# Designing a minibinder against an SseB domain protein

The target is an SseB protein N-terminal domain-containing protein from Geobacteraceae.

Target sequence: MTKLDEALVELRQNMDDPKCQSKYYDLFLNASFFVPTWEEEQDPTQEVAPEGENRVAPLILEYEGNDYLLLFDTLERLNGWAKKEVTYVEVPGHVLAATSADPLHWALNVETEFAKPFIPAEIAWLKEVVEQCEKQATGKGA

Starting binder sequence: QSYVSEEAAAEREALIRESANESTLERIVRAYREAGDDADARLRLLLRRLIERGLRRYYEWFRRLLAQ

Structure prediction before any mutation:
């Protein structure tokens, strides 16, 4: 069990507690995540990669019209889901938030007890939080 | 680094509750698992759905992500 898992369990038990709320998201933004990827050259439904430099894309699940970016906080969890060798990138949580895409969900740690969906409004809020912290770090403190 | 204050989180409680629905991910996993226990088959199903939905809008985002 990771510290992020422990915070998730506490949040689920105390959904109205600002301390549990704050702790979970703060740990998320400070952690790093494995994002599984695929290469366009390995796409079984496309014969030719149209762009030579843009060959790597993230694995995104579609469900009921929504798109979910897969995230794993450990490589063991990514491998447990994939059950085969897949490529990945490692990305900090605050980078995921700061660069977030419209209207992408996240699906963290699928096929584990600690799986958590993130909805687009939640992700947009995390982006605002990170942007505000970065502005304060440039010396705009009160 | 401290990002999320208790005040900021408290203002977003309704949003946090909405996103806490674990059963959504269980249904997603089950839908992809029903393509079979074969990991290659599940990956091909995932990629087919991405292509059908116009994956290119995520390429631009992903390039920005990697440039960080």

All structures and binding outcomes here are computed, and none has been measured.

1. How does D40E change binding? It is predicted to leave binding as is, so the starting design remains the baseline. D40, in the binder's third helix, forms a salt bridge with target K84. The longer glutamate keeps the charge and the bridge, which may be why the lost packing against that lysine matters little.

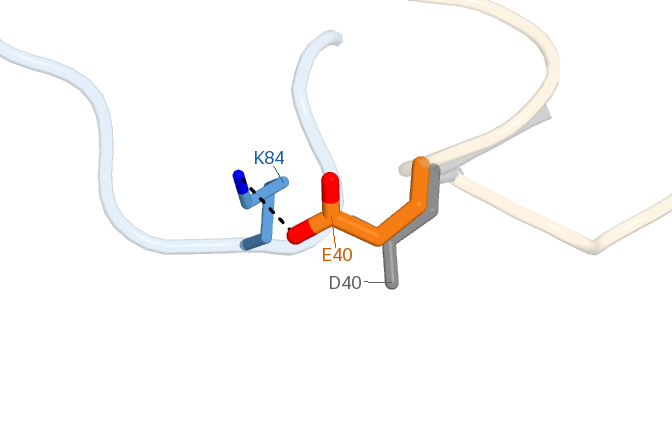
D40E beside target K84, with the old side chain in gray, the new one in orange and target residues in blue. The close-ups each come from a single predicted structure, whose polar contacts are dashed; the discussion ignores those that don't recur across predictions.

2. Is A10E/R12P worth pursuing? No, it is predicted to bind worse. In the binder's first helix, A10 rests against target P18 and hydrogen-bonds through its backbone to target Q21, whereas glutamate only grazes Q21. Proline keeps position 12 against target W125 but loses the salt bridge to E128 and may strain the helix. Either substitution could be responsible.

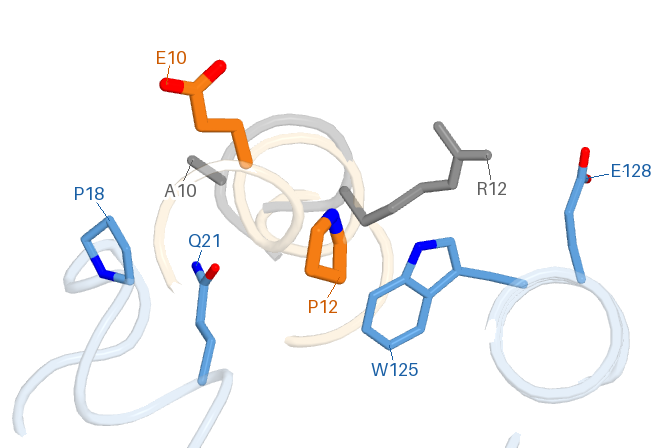
A10E/R12P with target P18, Q21, W125 and E128.

3. Is A10R likely to improve, impair or maintain binding? It likely impairs it, by the prediction. Arginine still touches target P18, but the backbone hydrogen bond to target Q21 disappears. Since long side chains of either charge lose this bond, a small residue probably lets the helix sit closer.

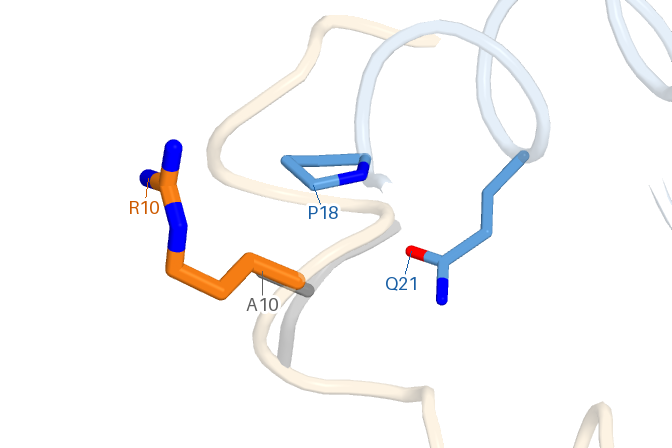
A10R with target P18 and Q21.

4. Does L47Y give tighter, looser or the same binding? About the same is predicted. Binder L47, in the third helix, lies against target W38. Tyrosine retains that contact and adds hydrogen bonds to target E40 and D43. These bring no evident gain, perhaps because water already satisfies those acidic groups.

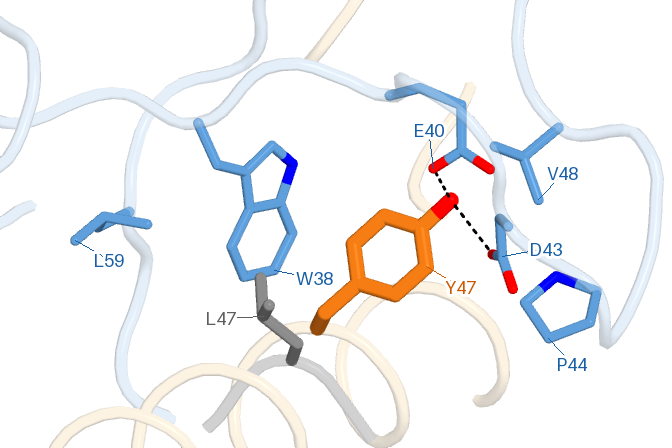
L47Y among target W38, E40 and D43.

5. What does L15F/S19K do to binding? It sharply erodes predicted binding. In the first helix, phenylalanine keeps leucine's contacts with target I119, A121 and E122 and also reaches W125. Lysine, however, finds no lasting partner where serine hydrogen-bonded to target K116 and E122. Losing that compact polar link is a plausible cause, though the bulkier ring may contribute.

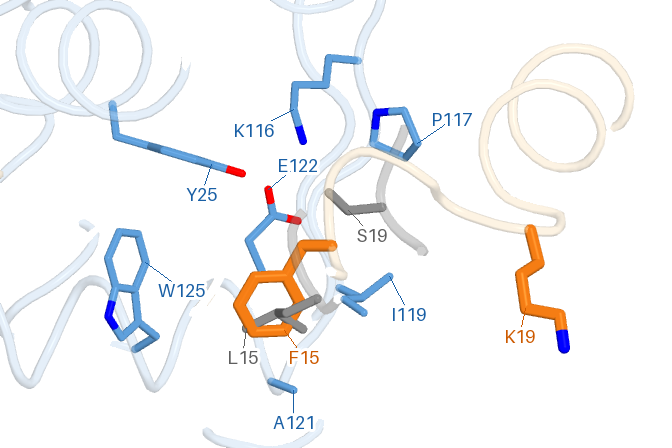
L15F/S19K with target K116, I119, A121, E122 and W125.

6. Does R27D/L65N merit pursuit? Not for binding, which is predicted to be about unchanged. Position 27, in the binder's second helix, touches target Y63 with either charge. Near the end of the third helix, asparagine gives up leucine's hydrophobic contacts with target V91, V95 and L96. New contacts elsewhere, including a salt bridge from binder R49 to target D67, may compensate.

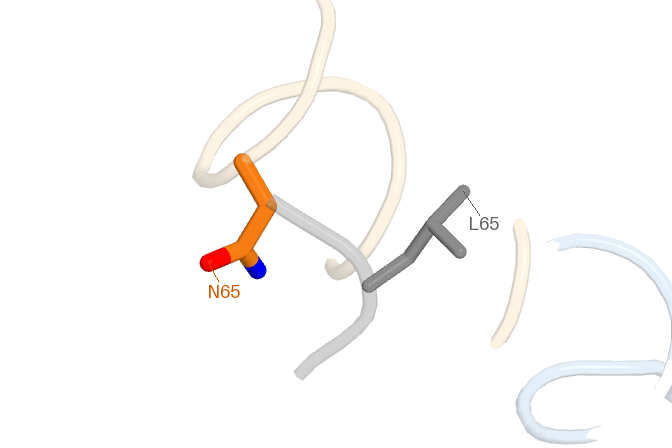
L65N, with the old binder laid onto the new pose and no target residue near enough to draw.

7. Should R12E/I51V improve, impair or maintain binding? It is expected to maintain it. Glutamate stays against target W125 while losing arginine's salt bridge to E128, which suggests that the bridge is dispensable. In the binder's third helix, the smaller valine touches target T45 where isoleucine touched D43.

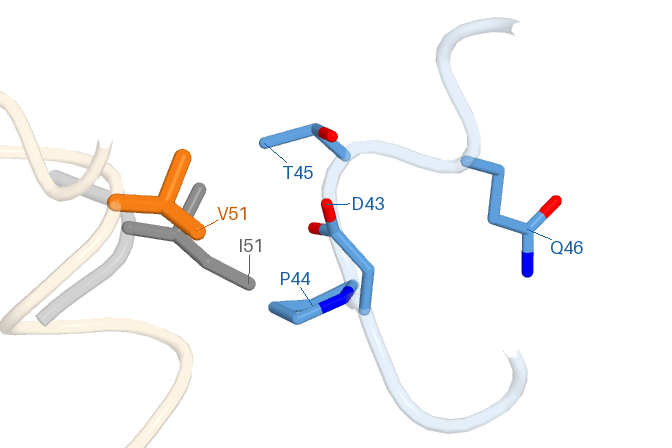
I51V with target D43 and T45.

8. What is the verdict on R27I/R49K? The model gives roughly the same binding. Isoleucine meets target Y63 as arginine and aspartate did, so binder position 27 seems tolerant. In the third helix, lysine forms a salt bridge with target E62, which R49 only brushed, but the pair brings no net benefit.

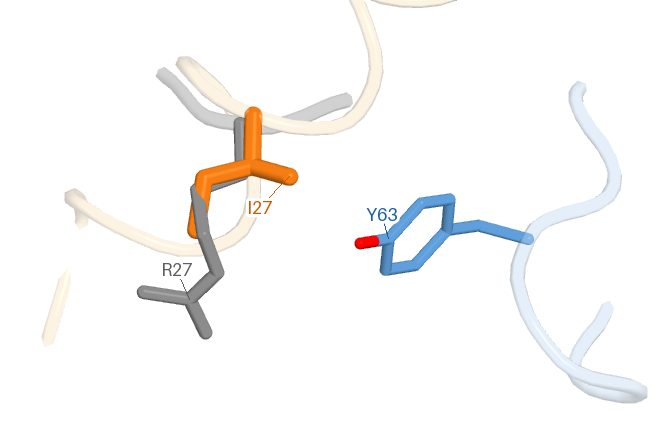
R27I against target Y63.

9. How does L15R affect binding? It erodes the predicted binding. Arginine abandons leucine's patch on target I119, A121 and E122 for a salt bridge with E128. Binder R12 loses its own bridge to that glutamate, and binder A10 loses its hold on target P18 and Q21. The new charge pair seems poor compensation for an unsettled first helix.

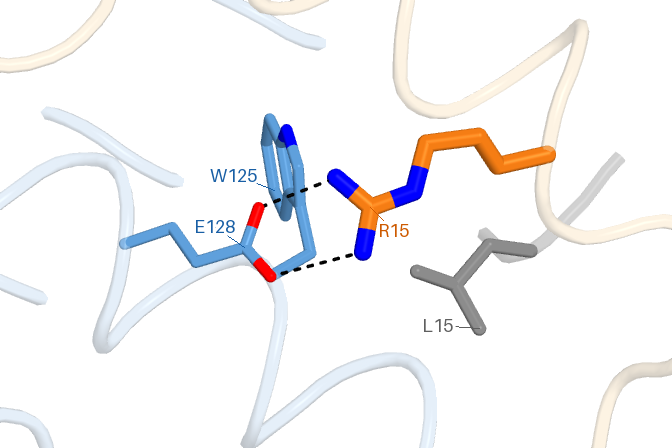
L15R with target W125 and E128, the old binder laid onto the new pose.

10. Is R49L a candidate to pursue? No, its computed binding is worse. Arginine only skims target E62, and leucine makes no lasting contact, so direct contacts explain little. Lysine was tolerated here alongside R27I, hinting that a positive charge suits this acidic neighbourhood.

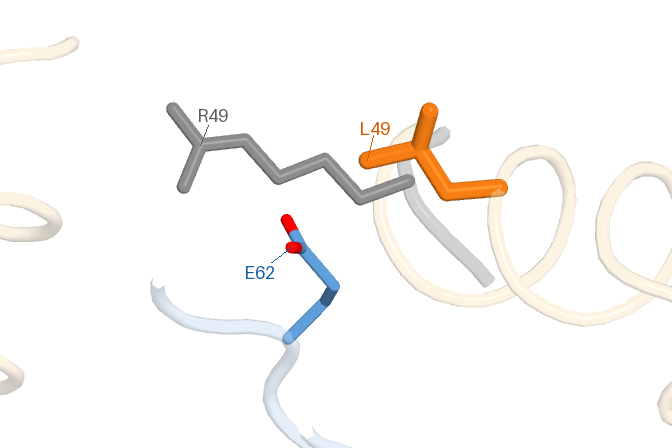
R49L near target E62.

11. Is R33E expected to help, harm or maintain binding? It is expected to maintain it. Binder R33, in the second helix, hardly reaches target E111. Glutamate puts two negative charges close together, but apparently there is little to lose at so loose a contact.

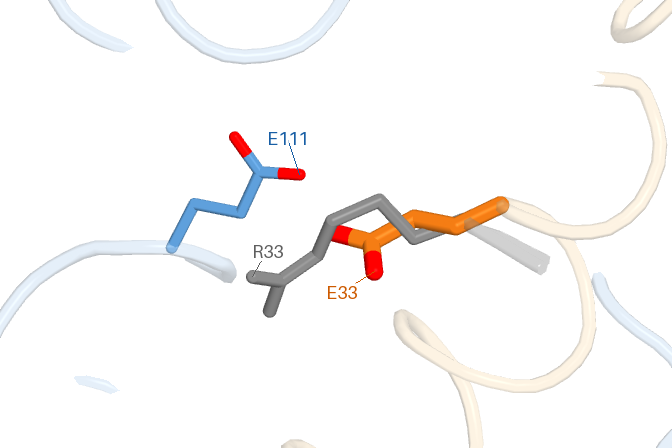
R33E near target E111.

12. Tighter, looser or the same with N21Q/E22D? Tighter, in the prediction, and this becomes the baseline. At the end of the binder's first helix, glutamine settles against target M15, where asparagine only grazed P117. In the adjoining loop, aspartate trades glutamate's salt bridge with target R12 for contact with P117. Binder A20 gains a backbone hydrogen bond to target R12, and binder T24 meets target Y63. The turn seems to fit better, though neither substitution can be credited alone.

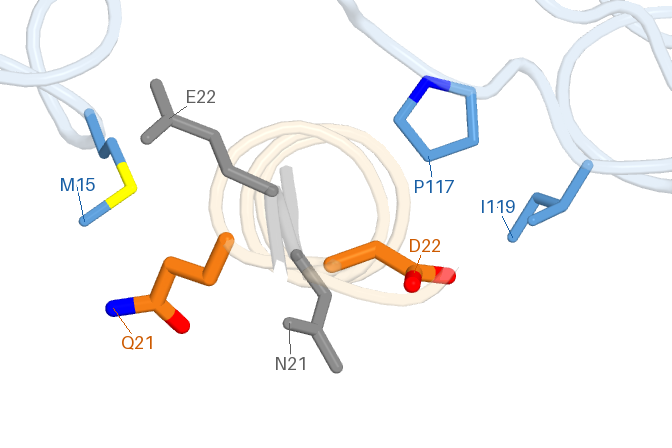
N21Q/E22D with target M15, P117 and I119, the old binder laid onto the new pose.

13. How does L50M change binding? It boosts predicted binding and joins the baseline. Leucine, in the binder's third helix, touches target I60, while methionine reaches both L59 and I60. Its longer, flexible side chain probably covers this hydrophobic surface more fully.

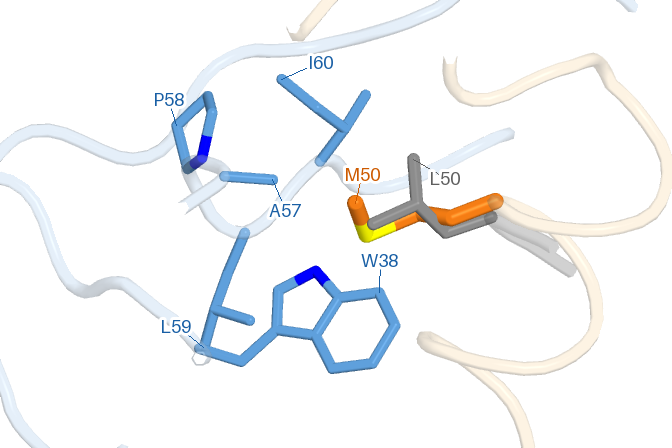
L50M against target L59 and I60.

14. Is R12D/Y59R worth taking further? No, weaker binding is predicted. Aspartate loses the bridge to target E128 but hydrogen-bonds to W125. In the third helix, binder Y59 hydrogen-bonds to target E40 and lies along R55, V56 and A57; arginine replaces all this with a bond to the backbone of target N54. A positive charge near target R55 may be unfavourable, but the two substitutions are not separated.

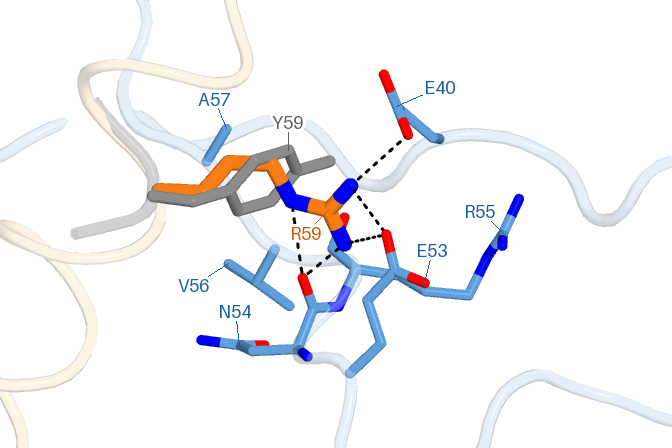
Y59R with target E40, N54, R55, V56 and A57.

15. Will I16P likely improve, impair or maintain binding? It is predicted to impair it severely. Binder I16 nestles among target L11, Q21, Y25 and W125, whereas proline touches only I119. Binder E6, A9 and A10 also lose contacts. Proline probably both removes a hydrophobic anchor and distorts the first helix.

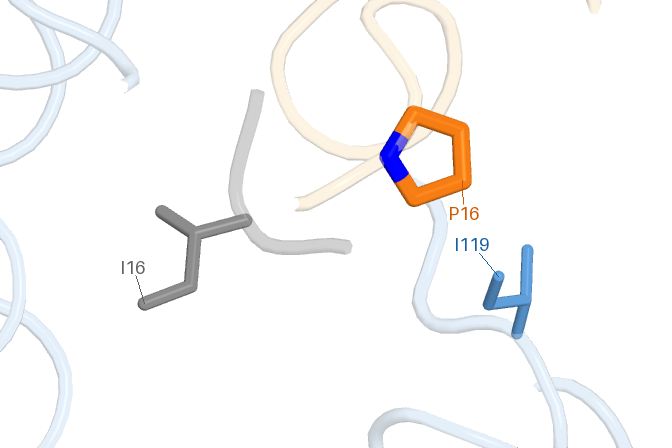
I16P with target I119, the old binder laid onto the new pose.

16. What is the verdict on D37P/Y59E? Binding is modelled as tighter, and both substitutions enter the baseline. Binder position 37, in the loop before the third helix, has no stable target contact with either residue, though proline may stiffen the loop. Glutamate exchanges tyrosine's contacts for a salt bridge with target R55, a charge match that the earlier arginine could not offer. Binder Y32 also gains hydrogen bonds to target W81 and E111. Either substitution, or both, could account for the gain.

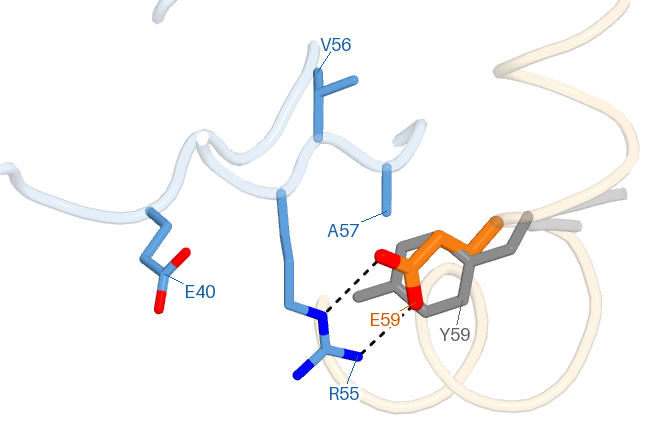
Y59E with target E40, R55, V56 and A57.

17. What does V4K/E18H do to binding? It erodes it in the model. Valine, in the binder's opening loop, lies against target S22, Y25 and W125, with backbone hydrogen bonds to S22 and D26. Lysine merely brushes target D26, V129 and C133, and histidine loosens the first helix's contact with target I119. The larger loss at position 4 makes it the likelier cause, although it is not tested alone.

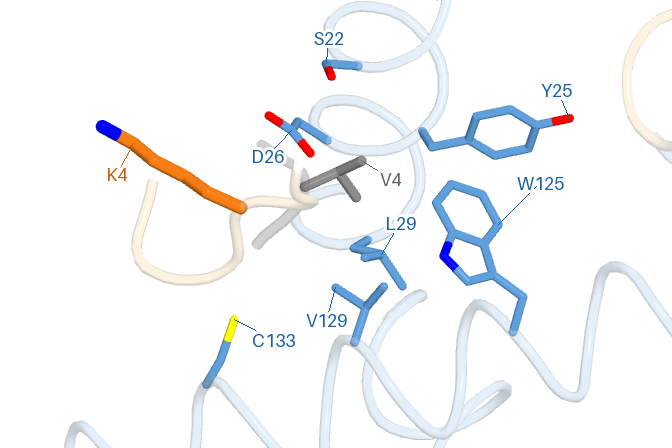
V4K with target S22, Y25, D26, W125, V129 and C133.

18. Is W61E/Q68N worth pursuing? No, it is predicted to bind far worse. Binder W61, in the third helix, covers target A101 and L104 and hydrogen-bonds to the backbone of T99. Glutamate keeps only the A101 contact and probably suits this nonpolar patch poorly. At the binder's tip, the shorter asparagine loses touch with target V95 and T99, so both substitutions may contribute.

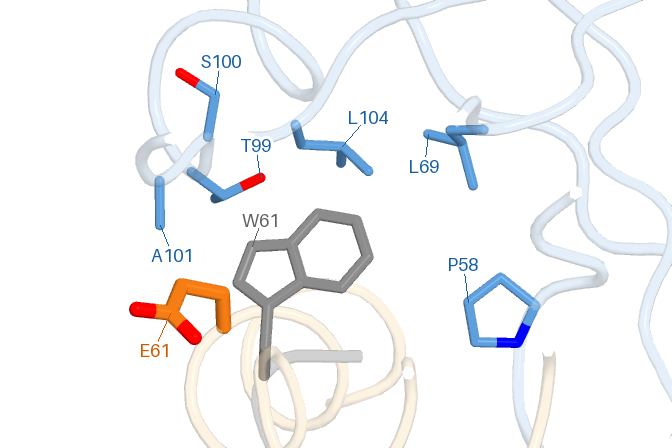
W61E with target T99, A101 and L104.

The best design carries N21Q/E22D/D37P/L50M/Y59E and is predicted to bind far better than the starting design.

Final binder sequence: QSYVSEEAAAEREALIRESAQDSTLERIVRAYREAGPDADARLRLLLRRMIERGLRRYEEWFRRLLAQ

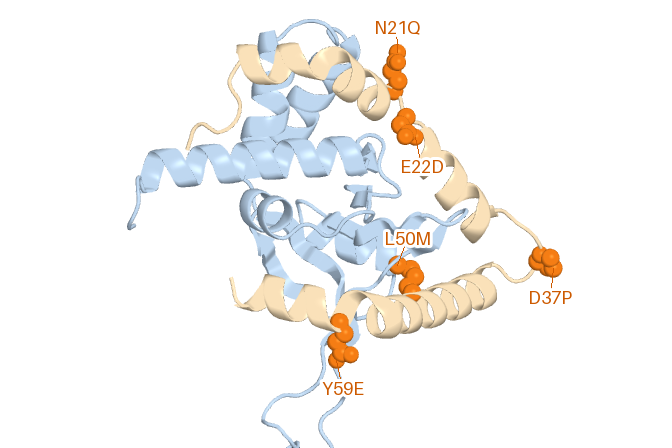
The final complex, with the target in pale blue, the binder in pale orange and the side chains that differ from the start as orange spheres.

What does this target want from a binder? The predictions favor hydrophobic anchors at well-separated sites. Near the binder's start, I16 and V4 sit against target Y25 and W125, and L15 against I119 and A121. In the third helix, M50 covers target L59 and I60, while W61 covers A101 and L104. Binder Y3, L25, Y58 and F62 also make broad contacts but are never varied.

Around these anchors, the predictions favor a small residue at binder position 10, a compact hydrogen-bonding one at 19 and a positive one at 49. They also favor Q21 with D22 at the first turn, and P37 with an acidic residue at 59 facing target R55, each supported only as a pair. Binder positions 27, 33, 40 and 47 tolerate the substitutions tried. The changes to avoid are prolines within the first helix and charged residues in place of the anchors, and an extra hydrogen bond or salt bridge does not by itself ensure better predicted binding.